Q: The target is a Rieske domain-containing protein from Bacillales: MNEILLGSKDQFTANPCEVELNGARFFLTEKDGVYSLLSSRCPHAGYGVELENGELECPLHGWTFEVHTGRCHNVPNAKLQCFEVIDREGMLFAQIVMA

The starting binder is a nanobody: EVQLVESGGGLVQAGGSLRLSCAASGFTVSDYIMGWYRQAPGKQRVVVASIDPSGTTVYANSVKGRFTISRDNAKNTVYLQMNSLKPEDTAVYYCARVDQGGGRITISWGQGTQVTVSS

Computed backbone of the complex, before any changes:
């Protein structure tokens, strides 16, 4: 379990914003002042989801996920792994548990 | 080739001071967010201090007022001045570069330097 400095929040202009950390892709999302970091890894087969038409979509089976929570629309209780992000004086910090 | 080499760790008595150095090569330290992390045995690696290109610094609450991150651009080196050291500051300290360009975050790590604070 690691706390990772993501960077200065004013450098993330999209919502969600794709971020790459140590070769893995994530989506930084914000809603009502609360930031979250979603893994791009689809829980079914491990494929990377992409932002399509306002949703995160797995290219293999077409599962879609909410951009702010990572909740799968297709399968109950499936979700993208979500990490808490803390804003400290304009810097974003995440706790990332790597499986 | 990005390289970060930490130095300046060692054994120090509680209440003492120590300055860590991070010599950087392959990039200019003032162009990136630079940070100091620490990891105690059996604990997670956490951020203790960061400095961005504008010179803005952020500290973990546990070290605020005691630790100071700085950089010397002529030497391409980042420092962590640690004052009023406590036994709970005992850890391996790592320098890191955070590359935030284009919405992609790439973190480069040093090898770490041990700091041991005795009572």

Where do they meet?

A: Mainly along target strands spanning Asn2 to Ser8 and Cys17 to Leu21, and a patch around target Met91 and Phe93. Both chains are numbered sequentially, without an antibody scheme. Every structure and every effect on binding here is a computational prediction, not a measurement.

Q: What do V98N, R104K and I105K do to the nanobody?

A: Computed binding drops sharply. The parent's Val98 rests against target Leu5, and its Ile105 against target Leu6, Phe12 and Val19, while position 104 is peripheral. The mutant cannot be placed reliably, but polar side chains probably suit those greasy surfaces poorly.

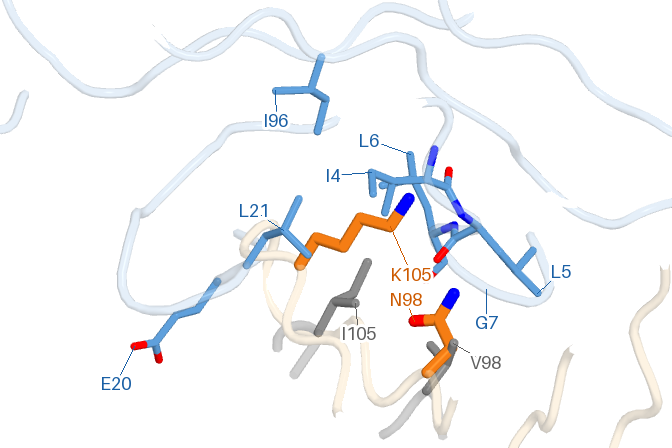
I105K and V98N overlaid on the parent's pose near target Leu5 and Leu6, with old side chains gray, new ones orange and target residues blue. Here and below, any dashes link polar atoms that lie close in one sampled model; some don't hold up in repeat predictions, and the text doesn't count them.

Q: What about Q100S, G103M and I107W?

A: They are expected to hurt badly. Binder Gln100 hydrogen-bonds to the backbone of target Ser8, Gly103 skims target Cys17 and Glu18, and Ile107 meets target Leu21. Serine may be too short or the others too bulky, though no dependable structure shows which.

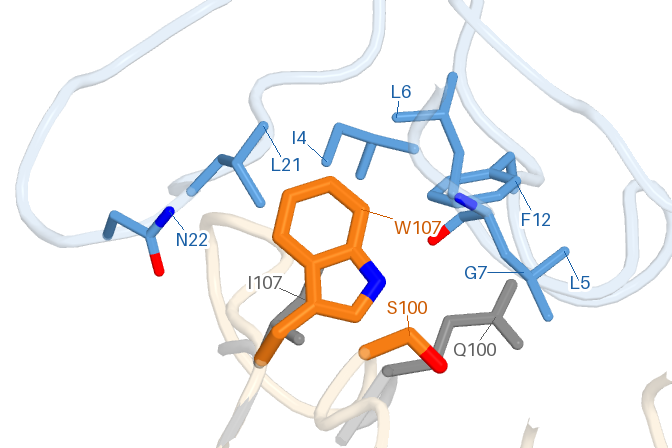
Q100S and I107W overlaid on the parent's pose near target Gly7, Phe12 and Leu21.

Q: And I33Y with V58N?

A: Computed binding falls steeply, leaving the pose uncertain. Binder Ile33 lies over target Leu5, Gly7, Ser8 and Met91, where tyrosine might not fit. Asparagine also replaces a hydrophobic contact with target Met91 and Phe93.

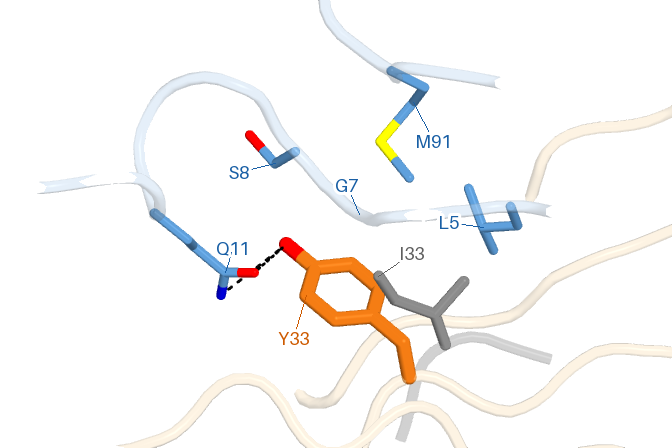
I33Y beside target Leu5, Gly7, Ser8 and Met91.

Q: How about S54K with V58W?

A: The pair is expected to help, and this mutant becomes the parent. Position 54 has no stable contact before or after, and Trp58 keeps target Phe93 but loses Met91. Elsewhere, binder Arg45 gains a hydrogen bond to target Asn2, while binder Asp52 and Val98 lose contacts. None of this clearly explains the gain.

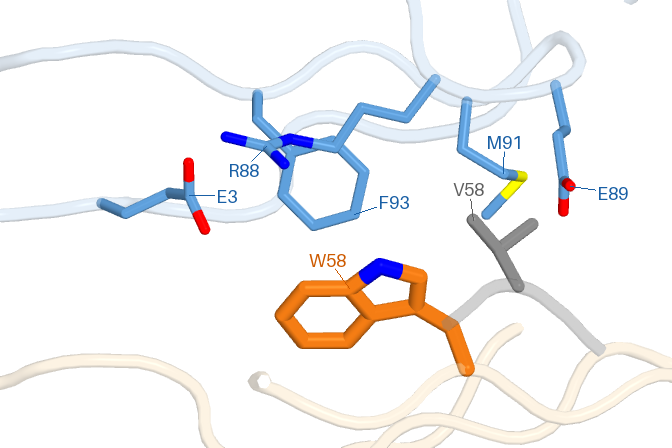
V58W beside target Arg88, Met91 and Phe93.

Q: What happens with I33V, P53T and G102H?

A: Computed binding goes up, and all three carry forward. Binder Val33 keeps isoleucine's partners, and position 53 stays unengaged. Unlike the glycine, His102 makes a backbone hydrogen bond to target Thr13. Binder Lys54 also gains a salt bridge with target Asp10, and Val98 regains target Leu5. These links may contribute, but no single change can be credited.

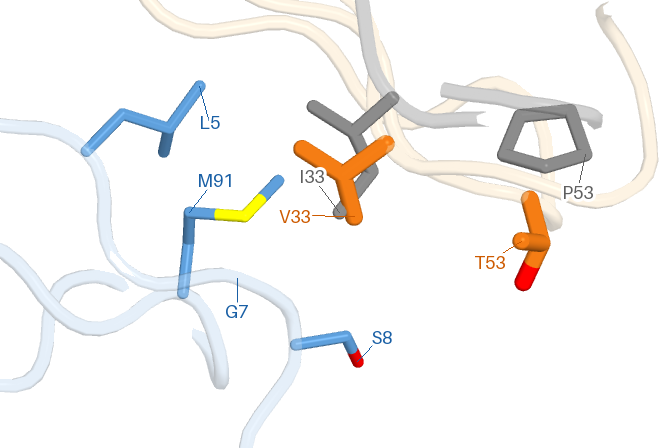
I33V and P53T with target Leu5, Gly7, Ser8 and Met91.

Q: And W58V alone?

A: Restoring valine is expected to help, making this the new parent. Tryptophan touches target Arg88 and Phe93, whereas valine reaches Glu89 and Met91 too, suggesting that it seats better. Binder Ser50 also gains target Met91, and Gln44 hydrogen-bonds to target Asn2.

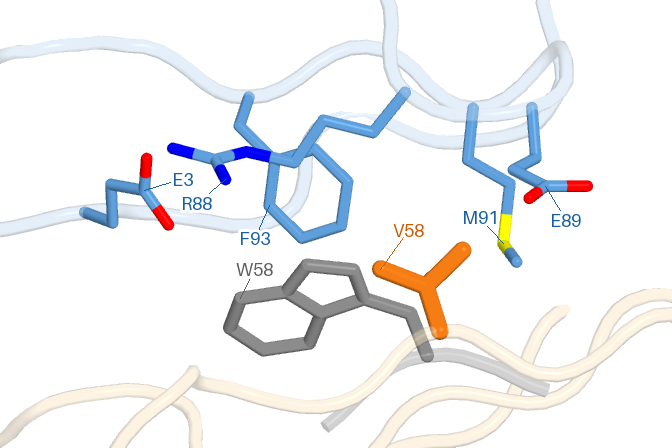
W58V among target Arg88, Glu89, Met91 and Phe93.

Q: What do V58I, V98I and R104T do?

A: They lower computed binding. Both isoleucines keep the valines' partners, and position 104 remains marginal. Binder Ile105 loses its backbone hydrogen bond with target Glu20, so the extra bulk may shift the fit.

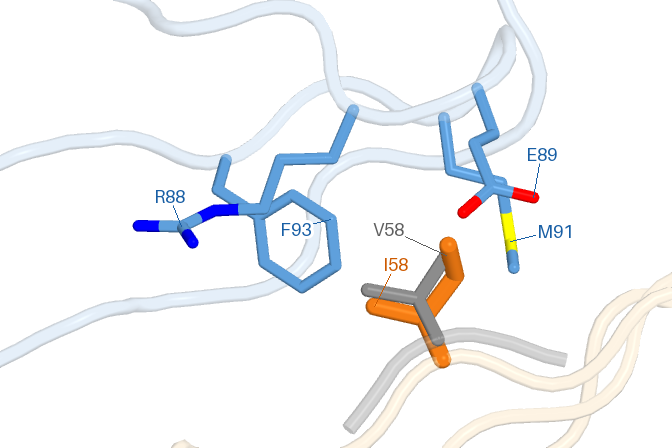
V58I among target Arg88, Glu89, Met91 and Phe93.

Q: What about D52L, G101S and H102G?

A: A large loss of binding is predicted, with no trustworthy pose. In the parent, Asp52 leans on target Met91, Gly101 grazes target Thr13, and the His102 backbone bonds to that threonine. This mutant alone cannot show which matters.

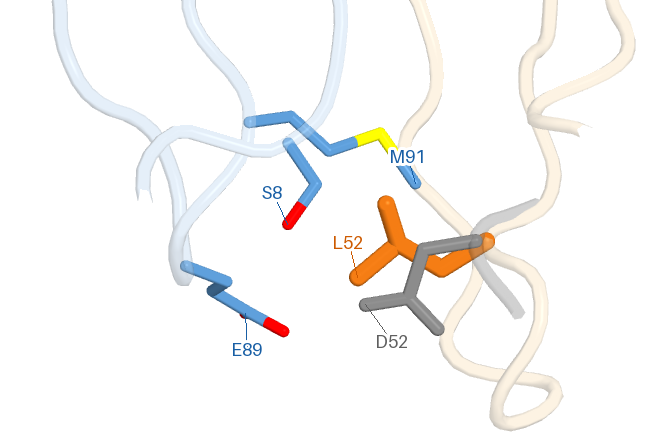
D52L near target Ser8, Glu89 and Met91.

Q: And V58I with G103E?

A: This is expected to hurt. Binder Ile58 keeps the same neighbours. Position 103 trades a hydrogen bond to target Thr13 for contact with Ala14, and binder Ile105 loses target Leu6. Both mutants carrying Ile58 fare worse, though neither isolates it.

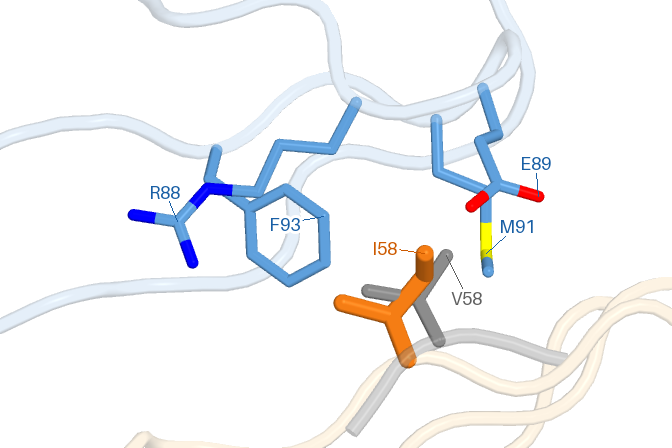
V58I facing target Arg88, Glu89, Met91 and Phe93.

Q: How do S50F and I105Y fare?

A: Computed binding goes far down, and the complex is unresolved. Binder Ser50 sits against target Leu5 and Met91, and Ile105 nestles among target Leu6, Phe12, Cys17 and Val19. Aromatic rings may overfill either space.

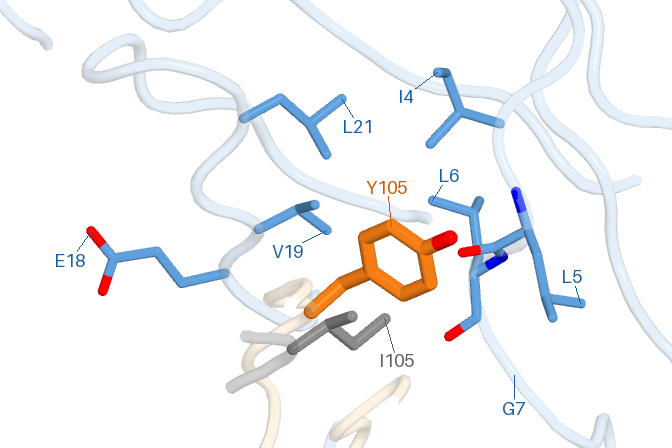
I105Y overlaid on the parent's pose near target Leu6, Glu18 and Val19.

Q: What of V33W, T56R and I105R?

A: They are expected to hurt greatly, and no convincing pose emerges. Binder Thr56 only brushes target Glu89 and Met91. Likelier causes are tryptophan crowding target Gly7 and Ser8, or Arg105 bringing charge into isoleucine's hydrophobic niche.

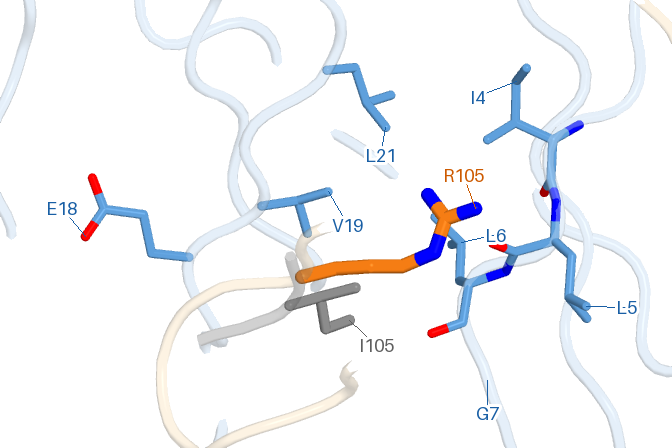
I105R overlaid on the parent's pose near target Leu6, Val19 and Leu21.

Q: And V33S, D52I and Q100S?

A: Computed binding plunges. Without a reliable pose the cause is uncertain, but the serines could give up Val33's contact with target Leu5 and Gln100's bond to target Ser8. Binder Asp52, beside target Met91, also loses its charge.

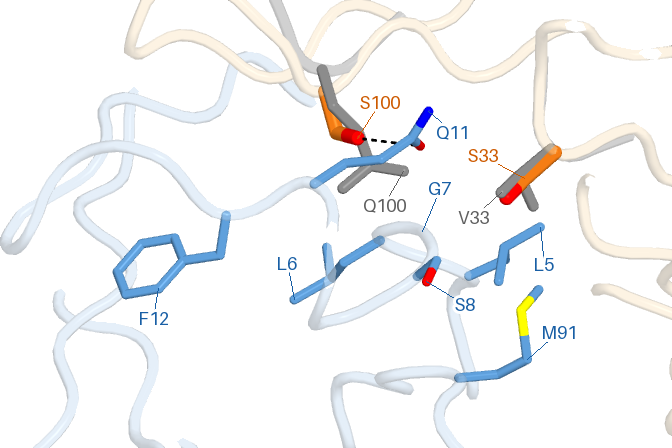
Q100S and V33S with target Leu5, Gly7, Ser8 and Phe12.

Q: What do D31N, G101S and H102G give?

A: Computed binding is about unchanged, so the parent stays. Position 31 has no stable contact either way, and positions 101 and 102 let go of target Thr13. Since G101S and H102G are tolerated here, D52L is the likely cause of the earlier loss alongside them.

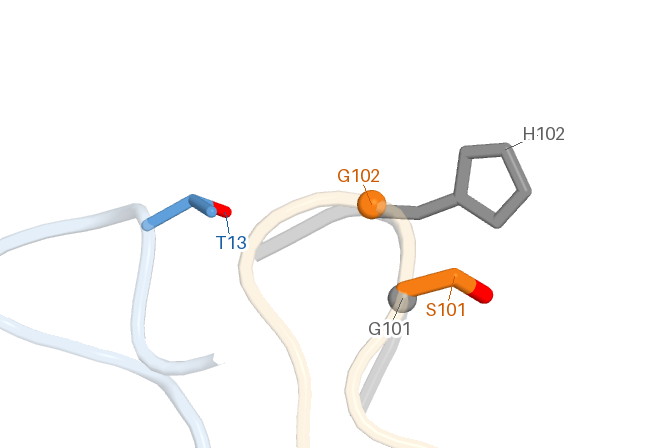
H102G and G101S near target Thr13.

Q: How about Q100Y with G101M?

A: The predicted effect is neutral. Binder Tyr100 abandons glutamine's bond to target Ser8, but bonds to target Thr13 and Ala14 and lies against Gln11, Phe12 and Cys17. Met101 finds no lasting partner, and binder residues 102 and 103 lose their bonds to Thr13. Gains and losses may cancel.

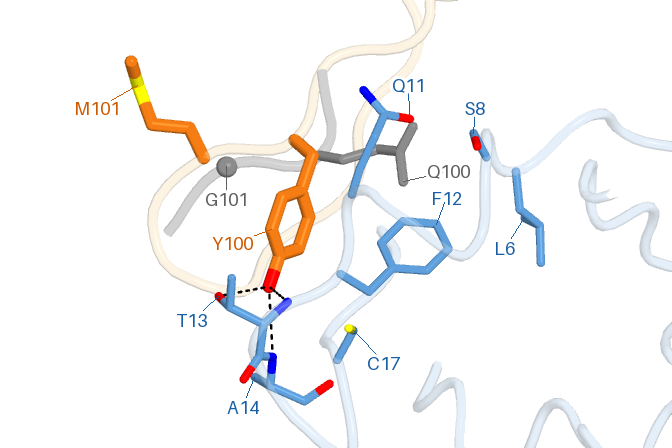
Q100Y and G101M with target Ser8, Phe12, Thr13 and Ala14.

Q: And G101L alone?

A: It is expected neither to help nor to hurt. Glycine's faint contact with target Thr13 disappears, as do the backbone bonds from binder His102 and Gly103, suggesting that these are dispensable.

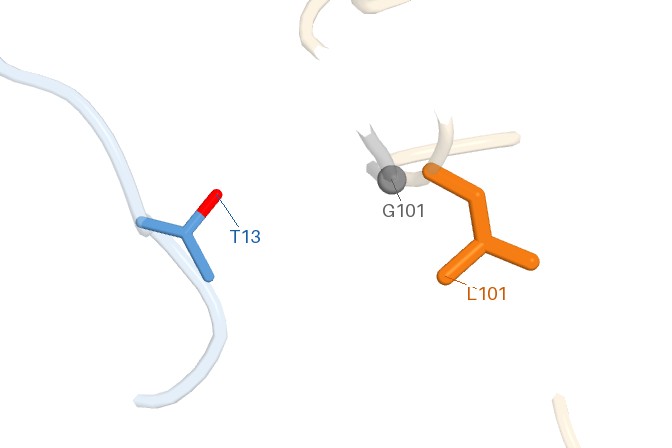
G101L near target Thr13.

Q: What happens with M34Q, T56E and I105H?

A: Computed binding goes down heavily. Positions 34 and 56 remain at the fringe, while binder Ser50 and Val58 lose target Met91. His105 keeps the backbone bonds to target Glu18 and Glu20 and adds a bond to Leu6, yet its polar ring may suit that niche poorly. Binder Glu56 might also repel target Glu89.

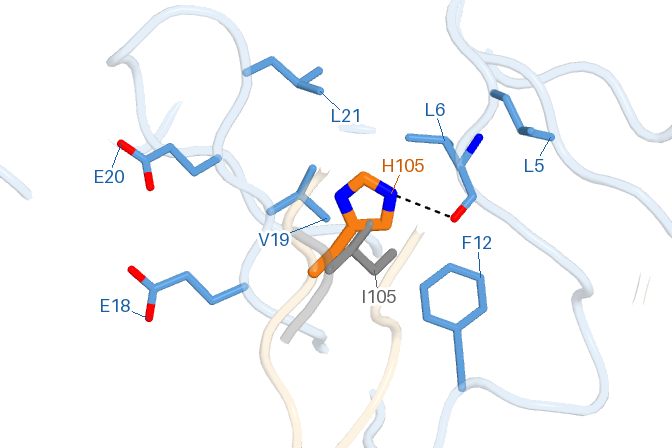
I105H among target Leu6, Phe12, Glu18, Val19 and Glu20.

Q: What about K54R with H102G?

A: Computed binding holds roughly level. Binder Arg54 lacks lysine's salt bridge to target Asp10, so that bridge seems unnecessary. Gly102 keeps the backbone bond to target Thr13. Binder Ile105 loses its bond with target Glu20, so that loss alone probably doesn't explain the drop with V58I, V98I and R104T.

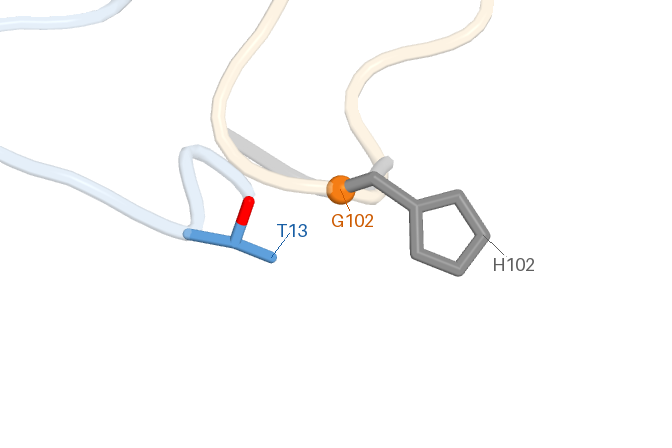
H102G near target Thr13.

Q: And Q100Y by itself?

A: It makes little difference to computed binding. Tyrosine again exchanges the bond to target Ser8 for bonds to Thr13 and Ala14 while staying against Phe12, apparently an even trade.

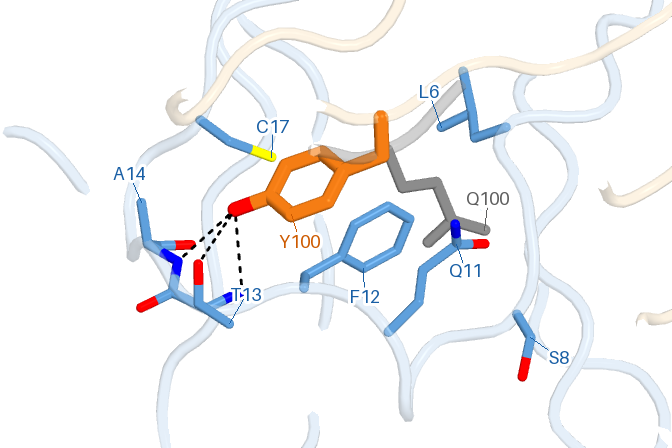
Q100Y with target Ser8, Gln11, Phe12, Thr13 and Ala14.

Q: Which design comes out best?

A: The parent left by W58V, whose computed binding is far above the start's. It carries I33V, P53T, S54K and G102H: EVQLVESGGGLVQAGGSLRLSCAASGFTVSDYVMGWYRQAPGKQRVVVASIDTKGTTVYANSVKGRFTISRDNAKNTVYLQMNSLKPEDTAVYYCARVDQGHGRITISWGQGTQVTVSS

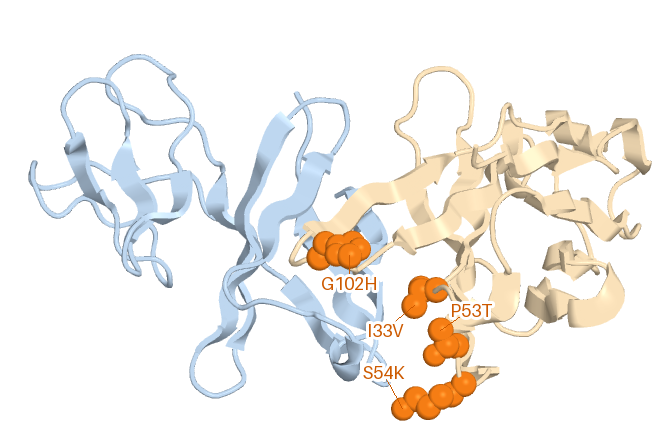
The whole final complex, target pale blue and binder pale orange, with side chains that differ from the start as orange spheres.

Q: What does this target want from a binder?

A: The predictions favor compact hydrophobic side chains against its strands. Binder Ile105 fills the niche by target Leu6, Phe12 and Val19 while pairing its backbone with target Glu18 and Glu20. Binder Val33 and Val98 cover target Leu5, Ile107 meets target Leu21, and Val58 suits the patch around target Met91 and Phe93 better than tryptophan. Framework residues Tyr37, Gln44 and Val47 hold the target's first strand.

They also favor keeping binder Ser50 and Asp52, with glutamine or tyrosine at 100 to reach the target's backbone. Positions 101 and 102 are forgiving. They disfavor charged or aromatic residues at 105, large rings at 33 or 50, hydrophobic replacements at 52 and serine at 100, although each of those warnings comes from mutants with several changes.